# Side chains at the interface of a minibinder and a Roadblock/LAMTOR2 domain

Our starting design was a helical minibinder of 94 residues. It sat with its first and third helices against a mostly helical face of the target, a bacterial Roadblock/LAMTOR2 domain-containing protein.

Target sequence: MMNEIFKISEDVRYVAIYRNGHLKTQSKGNTKDASSSESDKYEELLANPIMLKAASQRGNIDCGGLDYLLVRYGNFFQFILPVSWGHVSVCIEKNGDPIAIGQKVKSLFKEDIGLA

Starting binder: SNEFDTKIIKLSNALQDLMFDVALLVQGKGTKKDVKKSAKETLSAVKEFLAVKSASKKNKKILLQVVINVIEALVAQSGDDNVKKALKDVKKLQ

This is the structural model for those sequences.
Amino acid sequence: MMNEIFKISEDVRYVAIYRNGHLKTQSKGNTKDASSSESDKYEELLANPIMLKAASQRGNIDCGGLDYLLVRYGNFFQFILPVSWGHVSVCIEKNGDPIAIGQKVKSLFKEDIGLA
Amino acid sequence: SNEFDTKIIKLSNALQDLMFDVALLVQGKGTKKDVKKSAKETLSAVKEFLAVKSASKKNKKILLQVVINVIEALVAQSGDDNVKKALKDVKKLQ
Repeated sequence: MMNEIFKISEDVRYVAIYRNGHLKTQSKGNTKDASSSESDKYEELLANPIMLKAASQRGNIDCGGLDYLLVRYGNFFQFILPVSWGHVSVCIEKNGDPIAIGQKVKSLFKEDIGLA
Repeated sequence: SNEFDTKIIKLSNALQDLMFDVALLVQGKGTKKDVKKSAKETLSAVKEFLAVKSASKKNKKILLQVVINVIEALVAQSGDDNVKKALKDVKKLQ
């Protein structure tokens, strides 16, 4: 699954999959990553779940729920897709197209959206 | 998963539960008892994460400040005494 996300675009620089309490991460060009750095763990295990929770709660009031979260950091975009078993996080180079890439990510995970 | 992962996931889930319980309380759909429980679980999870020796001192400080900021927002949203108490207790851990 991670390889399929990287194949979407050369602008994909990092992928995280948080599934049922287990985090896997990979950076572009990294061939050894079975474990995540402490900053990636902070991001994917605390920061991103909290942001998704807040956005989902707001969306459930009167906005049709949360579709996805797109964050522009100074150096890159982060596209974050909630799924039934956790979330998928994709960092995209600042010159990339995060909406187009994000739609392709959604297509890859279409079977897992909206079951939670 | 290792102790770092176990404890940060527990804290994340406790804080999400507190966010949920506060939102329900404010909407008139929840109870102060539920908020008290999730506030206590959040404090306990913070203490457990701070005890993880493999977590860097820098990341403990960053995480603690994020938790404080979230709980401050929940106090502002609800005015709930159990959330206020959790805020005071978490701040003592700085």

Along the binder's first helix, Phe4 and Asp5 met the target's Lys41, while Ile8, Ile9 and Ser12 gathered around the target's Leu45 and Leu46. Farther along, Leu15, Gln16 and Met19 faced the target's stretch from Pro49 to Gln57. The binder's third helix lay against the target's Glu38, Tyr42 and Leu46, and the loop before it also reached Glu38.

Every structure and every effect on binding here was computed rather than measured.

## Asn59 to Tyr

Basically, Asn59 to Tyr pushed predicted binding upward. On the binder's third helix, the asparagine had touched the target's Glu38 and hydrogen-bonded to it. Tyrosine gave up that bond but spread across the target's Glu38, Ser39 and Tyr42, while the binder's Ile9 lost contact with the target's Gly21. The ring's broader surface probably outweighed those losses. This variant became the parent, meaning the best design so far and the base for further substitutions.

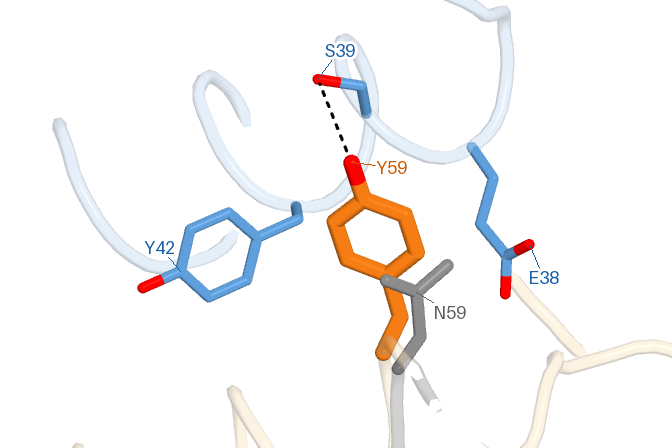
Asn59 to Tyr, with the old side chain in gray, the new one in orange, and the target's Glu38, Ser39 and Tyr42 in blue. Each close-up shows one of several predicted models, with close polar atoms joined by dashes; the text follows the consensus of the predictions, so the two can differ.

## Ser56 to Tyr

With Ser56 to Tyr, the binder was predicted to hold the target far less tightly. This loop serine had hydrogen-bonded to the target's Glu38 through both backbone and side chain. The variant could not be placed reliably on the target, so we can only suspect that a bulky ring disrupted that close arrangement. Ser56 stayed.

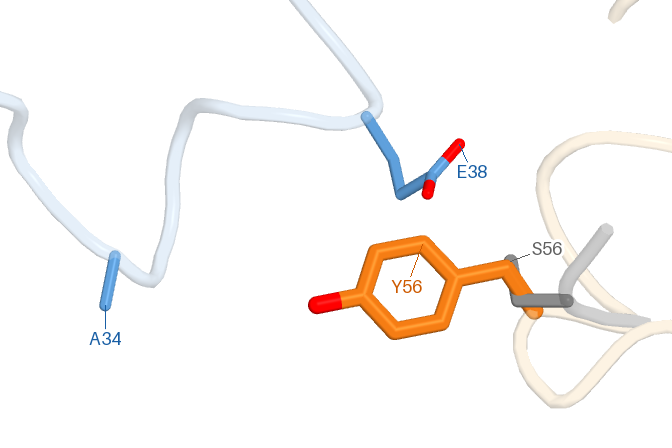
Ser56 to Tyr, shown with the target's Ala34 and Glu38.

## Tyr59 to Lys

Swapped into the parent, Tyr59 to Lys impaired modelled binding. Lysine formed a salt bridge with the target's Glu38 but let go of Ser39 and Tyr42. The binder's Phe4 also came away from the target's Glu38 and Lys41, and its Ile8 from the target's Leu46. Pairing charges apparently could not repay the lost packing, and the parent kept tyrosine.

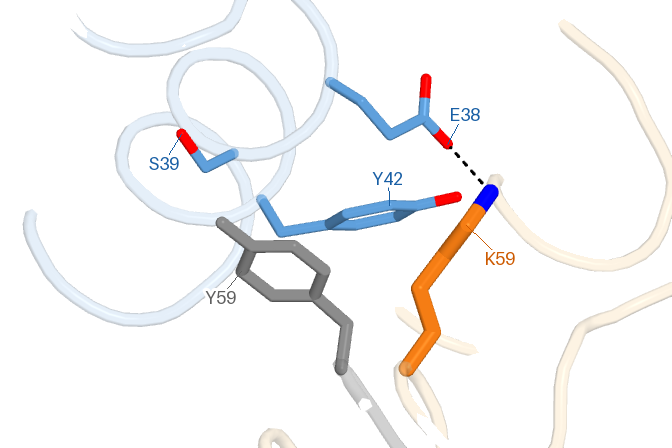
Tyr59 to Lys beside the target's Glu38, Ser39 and Tyr42.

## Met19 to Asp

The computed binding verdict on Met19 to Asp was a large loss. From the first helix, methionine had rested against the target's Ile50, Lys53 and Ala54. With aspartate, no dependable binding arrangement emerged. A short, charged side chain is costly to strip of water and probably suited this largely nonpolar patch poorly, even with a lysine nearby. Met19 was retained.

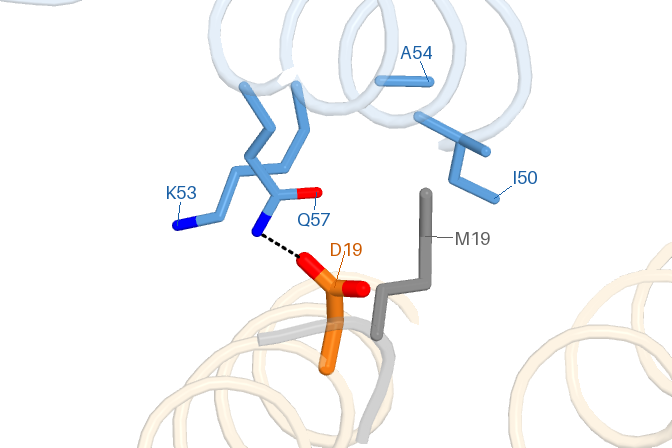
Met19 to Asp with the target's Ile50, Lys53, Ala54 and Gln57.

## Ile9 to Val

After Ile9 to Val, predicted affinity held about level. Both side chains reached from the first helix to the target's Leu45. Valine is likewise branched and nonpolar, just one carbon smaller, and that seemed sufficient for this contact. The parent kept Ile9.

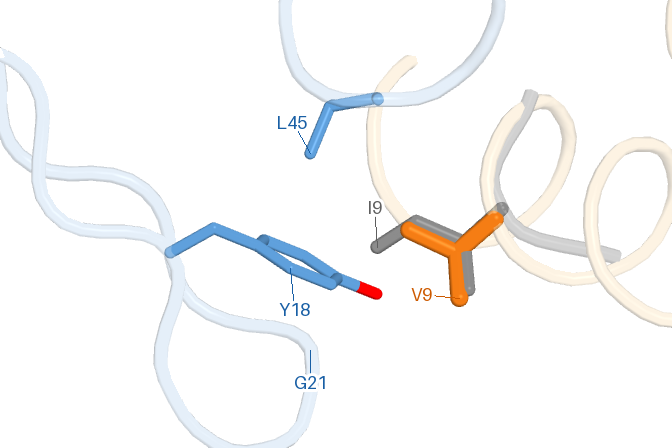
Ile9 to Val near the target's Tyr18, Gly21 and Leu45.

## Ala55 to Thr

Put simply, Ala55 to Thr pushed computed binding downward. At this loop position, alanine and threonine alike only grazed the target's Glu38, so the contacts did not explain the drop. A branched side chain may have strained the loop next to the binder's Ser56, but that is conjecture. Alanine stayed.

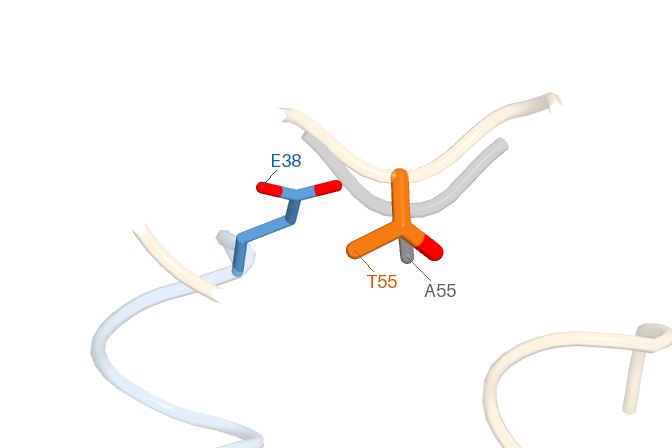
Ala55 to Thr and the target's Glu38.

## Leu63 to Ala

With Leu63 to Ala, the modelled binder appeared to grip the target much more tightly. Leucine, on the third helix, had pressed against the target's Leu46, whereas alanine hardly reached Leu46 or Tyr42. The gains came on the binder's first helix, where Asp5 now met the target's Leu45 and Ile9 regained the target's Gly21.

Why might a smaller side chain help? Perhaps leucine had acted as a wedge, and trimming it let the rest of the binder settle. This variant became the parent, carrying Tyr59 and Ala63.

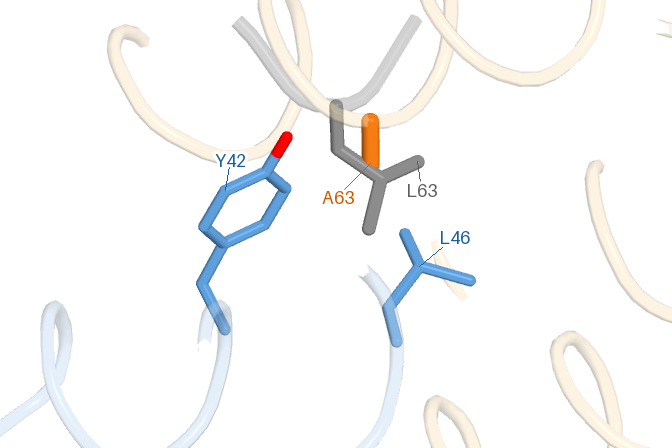
Leu63 to Ala opposite the target's Tyr42 and Leu46.

## Ser56 to Lys

Introduced into the new parent, Ser56 to Lys severely impaired predicted binding. Lysine kept the backbone hydrogen bond to the target's Glu38 and lay against that residue, but the side-chain hydrogen bond was gone and no salt bridge replaced it. Together with the tyrosine result, this suggested that the loop needed a small hydroxyl-bearing side chain. Serine remained.

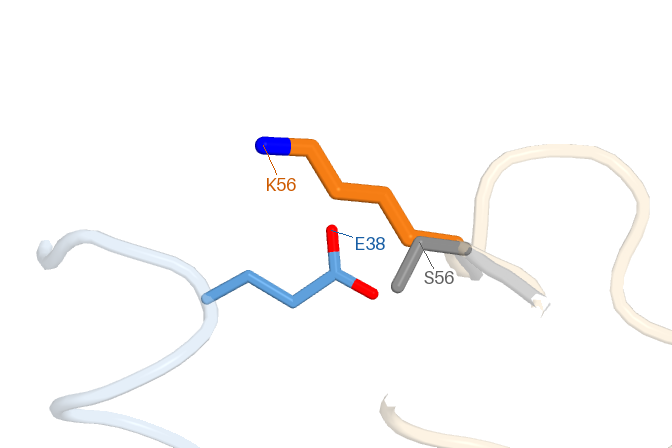
Ser56 to Lys next to the target's Glu38.

## Val66 to Ile

For Val66 to Ile, the predicted binding verdict was roughly steady. On the third helix, valine had leaned on the target's Tyr42, while isoleucine met Leu46 and Ala47 instead. The binder's Phe20 also gained a backbone hydrogen bond to the target's Gln57. It looked like an even trade, and the parent kept valine.

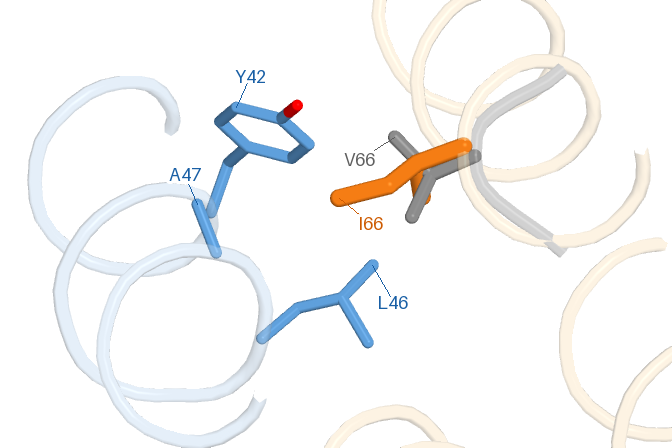
Val66 to Ile with the target's Tyr42, Leu46 and Ala47.

## Phe20 to Asp

As a result of Phe20 to Asp, predicted affinity increased. This first-helix phenylalanine had only skimmed the target's Lys53 and Gln57. Aspartate settled against Lys53, made a salt bridge with it and hydrogen-bonded to Gln57. The backbone of the binder's Met19 also gained a hydrogen bond to that glutamine.

Notice that aspartate had fared badly just one position earlier. The likely difference was that here it faced polar partners and displaced little packing. Asp20 joined Tyr59 and Ala63 in the parent.

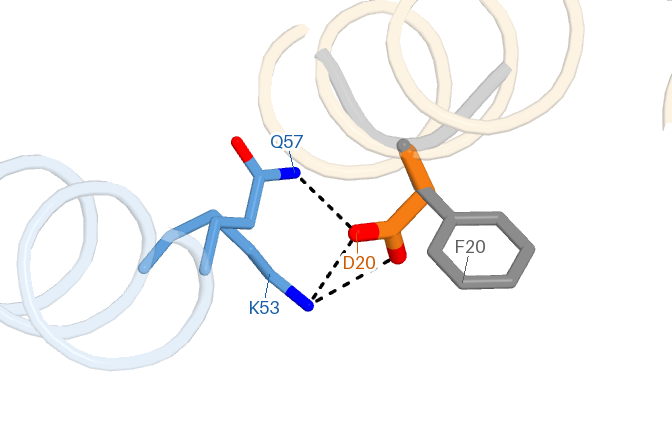
Phe20 to Asp beside the target's Lys53 and Gln57.

## Ile9 to Val in the Asp20 parent

Essentially, Ile9 to Val moved computed binding neither up nor down. In this parent, isoleucine touched the target's Gly21 as well as Leu45, and valine kept only Leu45. The glycine contact therefore seemed to be worth little on its own. The parent was unchanged.

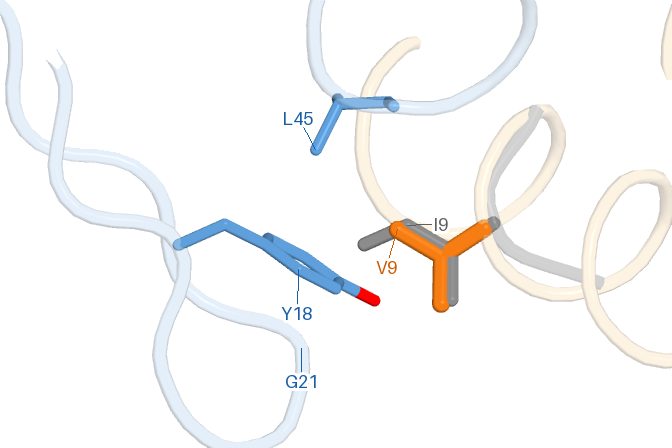
Ile9 to Val, shown with the target's Tyr18, Gly21 and Leu45.

## Ile9 to Trp

With Ile9 to Trp, the binder was expected to bind less tightly. Tryptophan hydrogen-bonded to the target's Tyr18 and lay across Tyr18, Asn20 and Gly21, but it left Leu45. Since isoleucine and valine had both kept that leucine, the nonpolar contact probably mattered more than the new ones. Ile9 stayed.

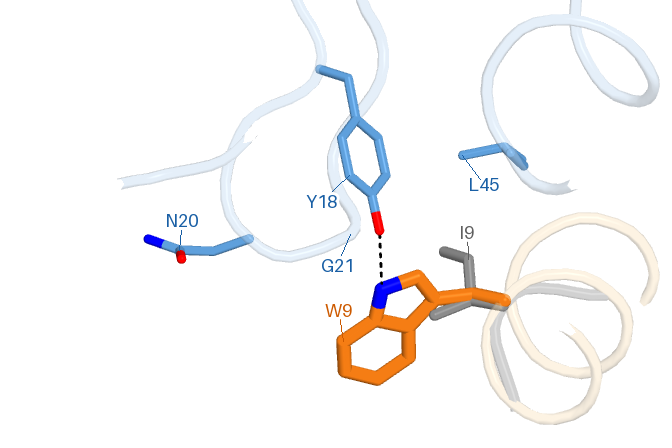
Ile9 to Trp with the target's Tyr18, Asn20, Gly21 and Leu45.

## Tyr59 to Arg

Placed in the parent, Tyr59 to Arg sharply weakened modelled binding. Arginine preserved the contacts with the target's Glu38 and Ser39, including a hydrogen bond to Ser39 that tyrosine also made in this parent. What it lacked was the target's Tyr42. Asparagine and lysine had missed that residue too, which pointed to contact between the two aromatic side chains as tyrosine's likely advantage. Tyr59 was retained.

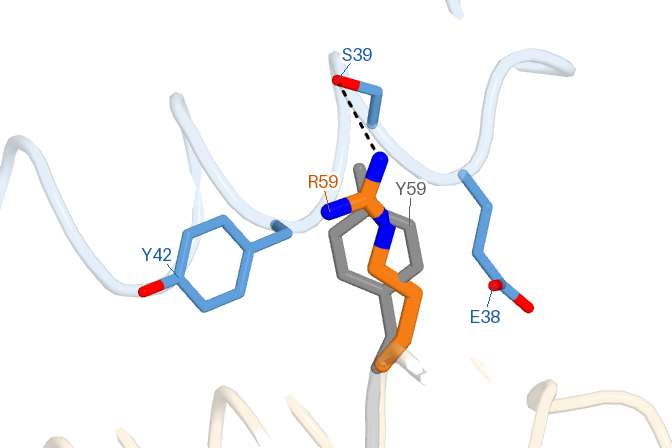
Tyr59 to Arg alongside the target's Glu38, Ser39 and Tyr42.

## Phe4 to Gly

The verdict on Phe4 to Gly was much weaker predicted binding. Near the start of the first helix, the ring had rested on the target's Glu38 and Lys41, whose side chains offer nonpolar carbon beneath their charged tips. Glycine made no lasting contact with the target. Losing that cover was the likely cost, and glycine may also have loosened the helix. Phe4 remained.

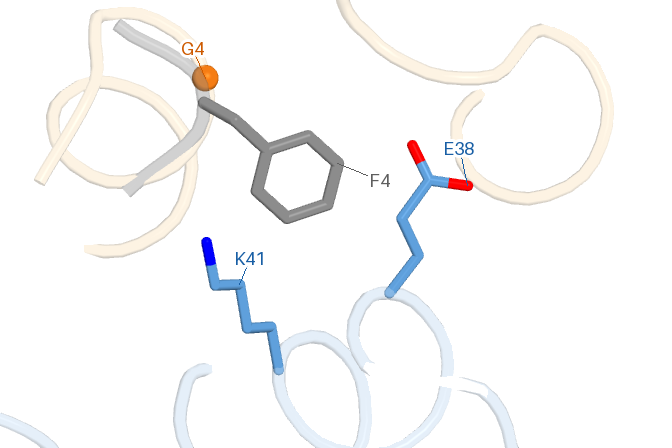
Phe4 to Gly opposite the target's Glu38 and Lys41.

## Asp5 to Thr

Following Asp5 to Thr, computed affinity stayed about the same. On the first helix, aspartate had lain against the target's Lys41 and formed a salt bridge, while threonine offered that lysine a hydrogen bond. A neutral polar partner apparently served about as well as a charged one. The parent kept Asp5.

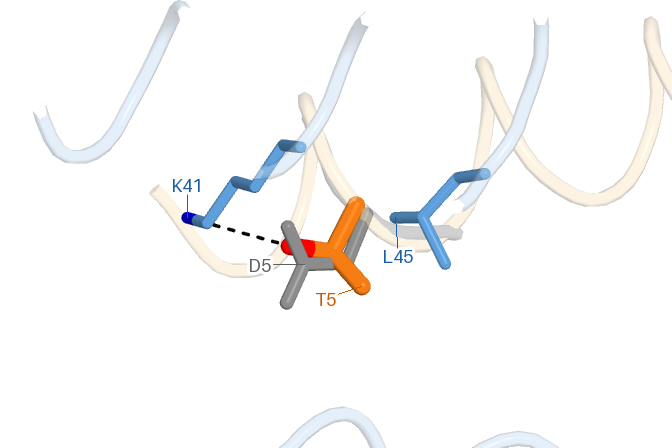
Asp5 to Thr near the target's Lys41 and Leu45.

## Asp20 to Tyr

In short, Asp20 to Tyr drove predicted binding down. The salt bridge to the target's Lys53 and the hydrogen bond to Gln57 both disappeared, and tyrosine merely brushed those residues, much as phenylalanine had. A short acidic group seemed to suit this spot better than either ring. Asp20 stayed.

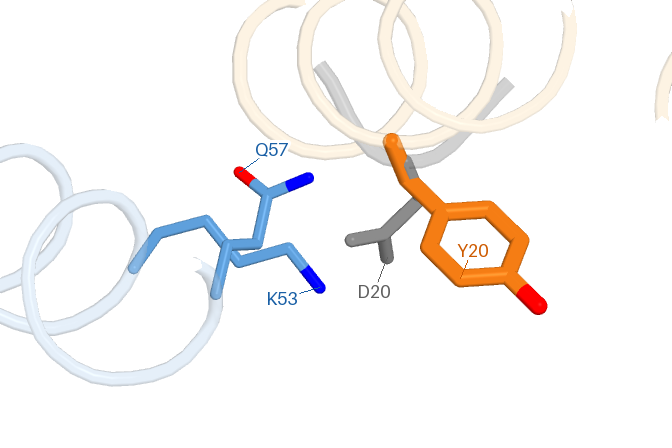
Asp20 to Tyr with the target's Lys53 and Gln57.

## Ala23 to Ser

Swapped into the parent, Ala23 to Ser left modelled binding essentially unaltered. From this position on the first helix, both residues made only glancing contact with the target's Gln57, so the added hydroxyl apparently found little to do. The substitution was not carried forward.

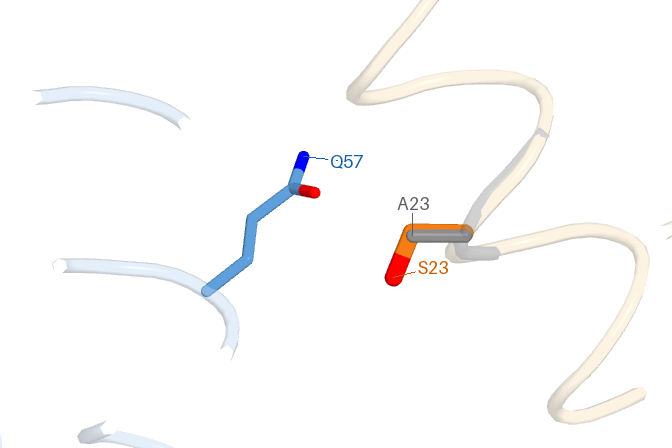
Ala23 to Ser and the target's Gln57.

## Asn59 to Tyr, Leu63 to Ala and Phe20 to Asp together

The best design overall carried these three substitutions. Its predicted binding was far better than that of the start, and its interface was modelled with confidence.

Final binder: SNEFDTKIIKLSNALQDLMDDVALLVQGKGTKKDVKKSAKETLSAVKEFLAVKSASKKYKKIALQVVINVIEALVAQSGDDNVKKALKDVKKLQ

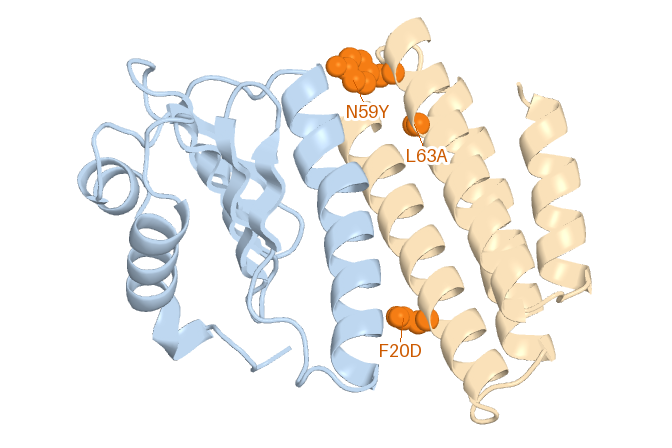
The whole final complex, with the target in pale blue, the binder in pale orange, and the substituted side chains Asp20, Tyr59 and Ala63 as orange spheres.

So what did this target want from a binder? Around the target's Glu38 and Tyr42, the predictions favored a phenyl ring at binder position 4, a small hydrogen-bonding serine at 56, and a tyrosine at 59 that reached Tyr42. Near the target's Leu45 and Leu46, they favored a modest branched side chain at binder position 9 and a small alanine at 63. Toward the target's Ile50, Lys53 and Gln57, they favored nonpolar methionine at binder position 19 beside acidic aspartate at 20. Binder positions 5, 23 and 66 tolerated the mild substitutions tried.

The predictions argued against stripping the side chain from position 4, adding bulk at 9, 55, 56 or 63, putting an acid at 19, or putting a ring at 20. They also disfavored positive charges at 56 and 59, however inviting the target's Glu38 looked. There, a well-placed serine and a broad aromatic ring gave the best predicted binding.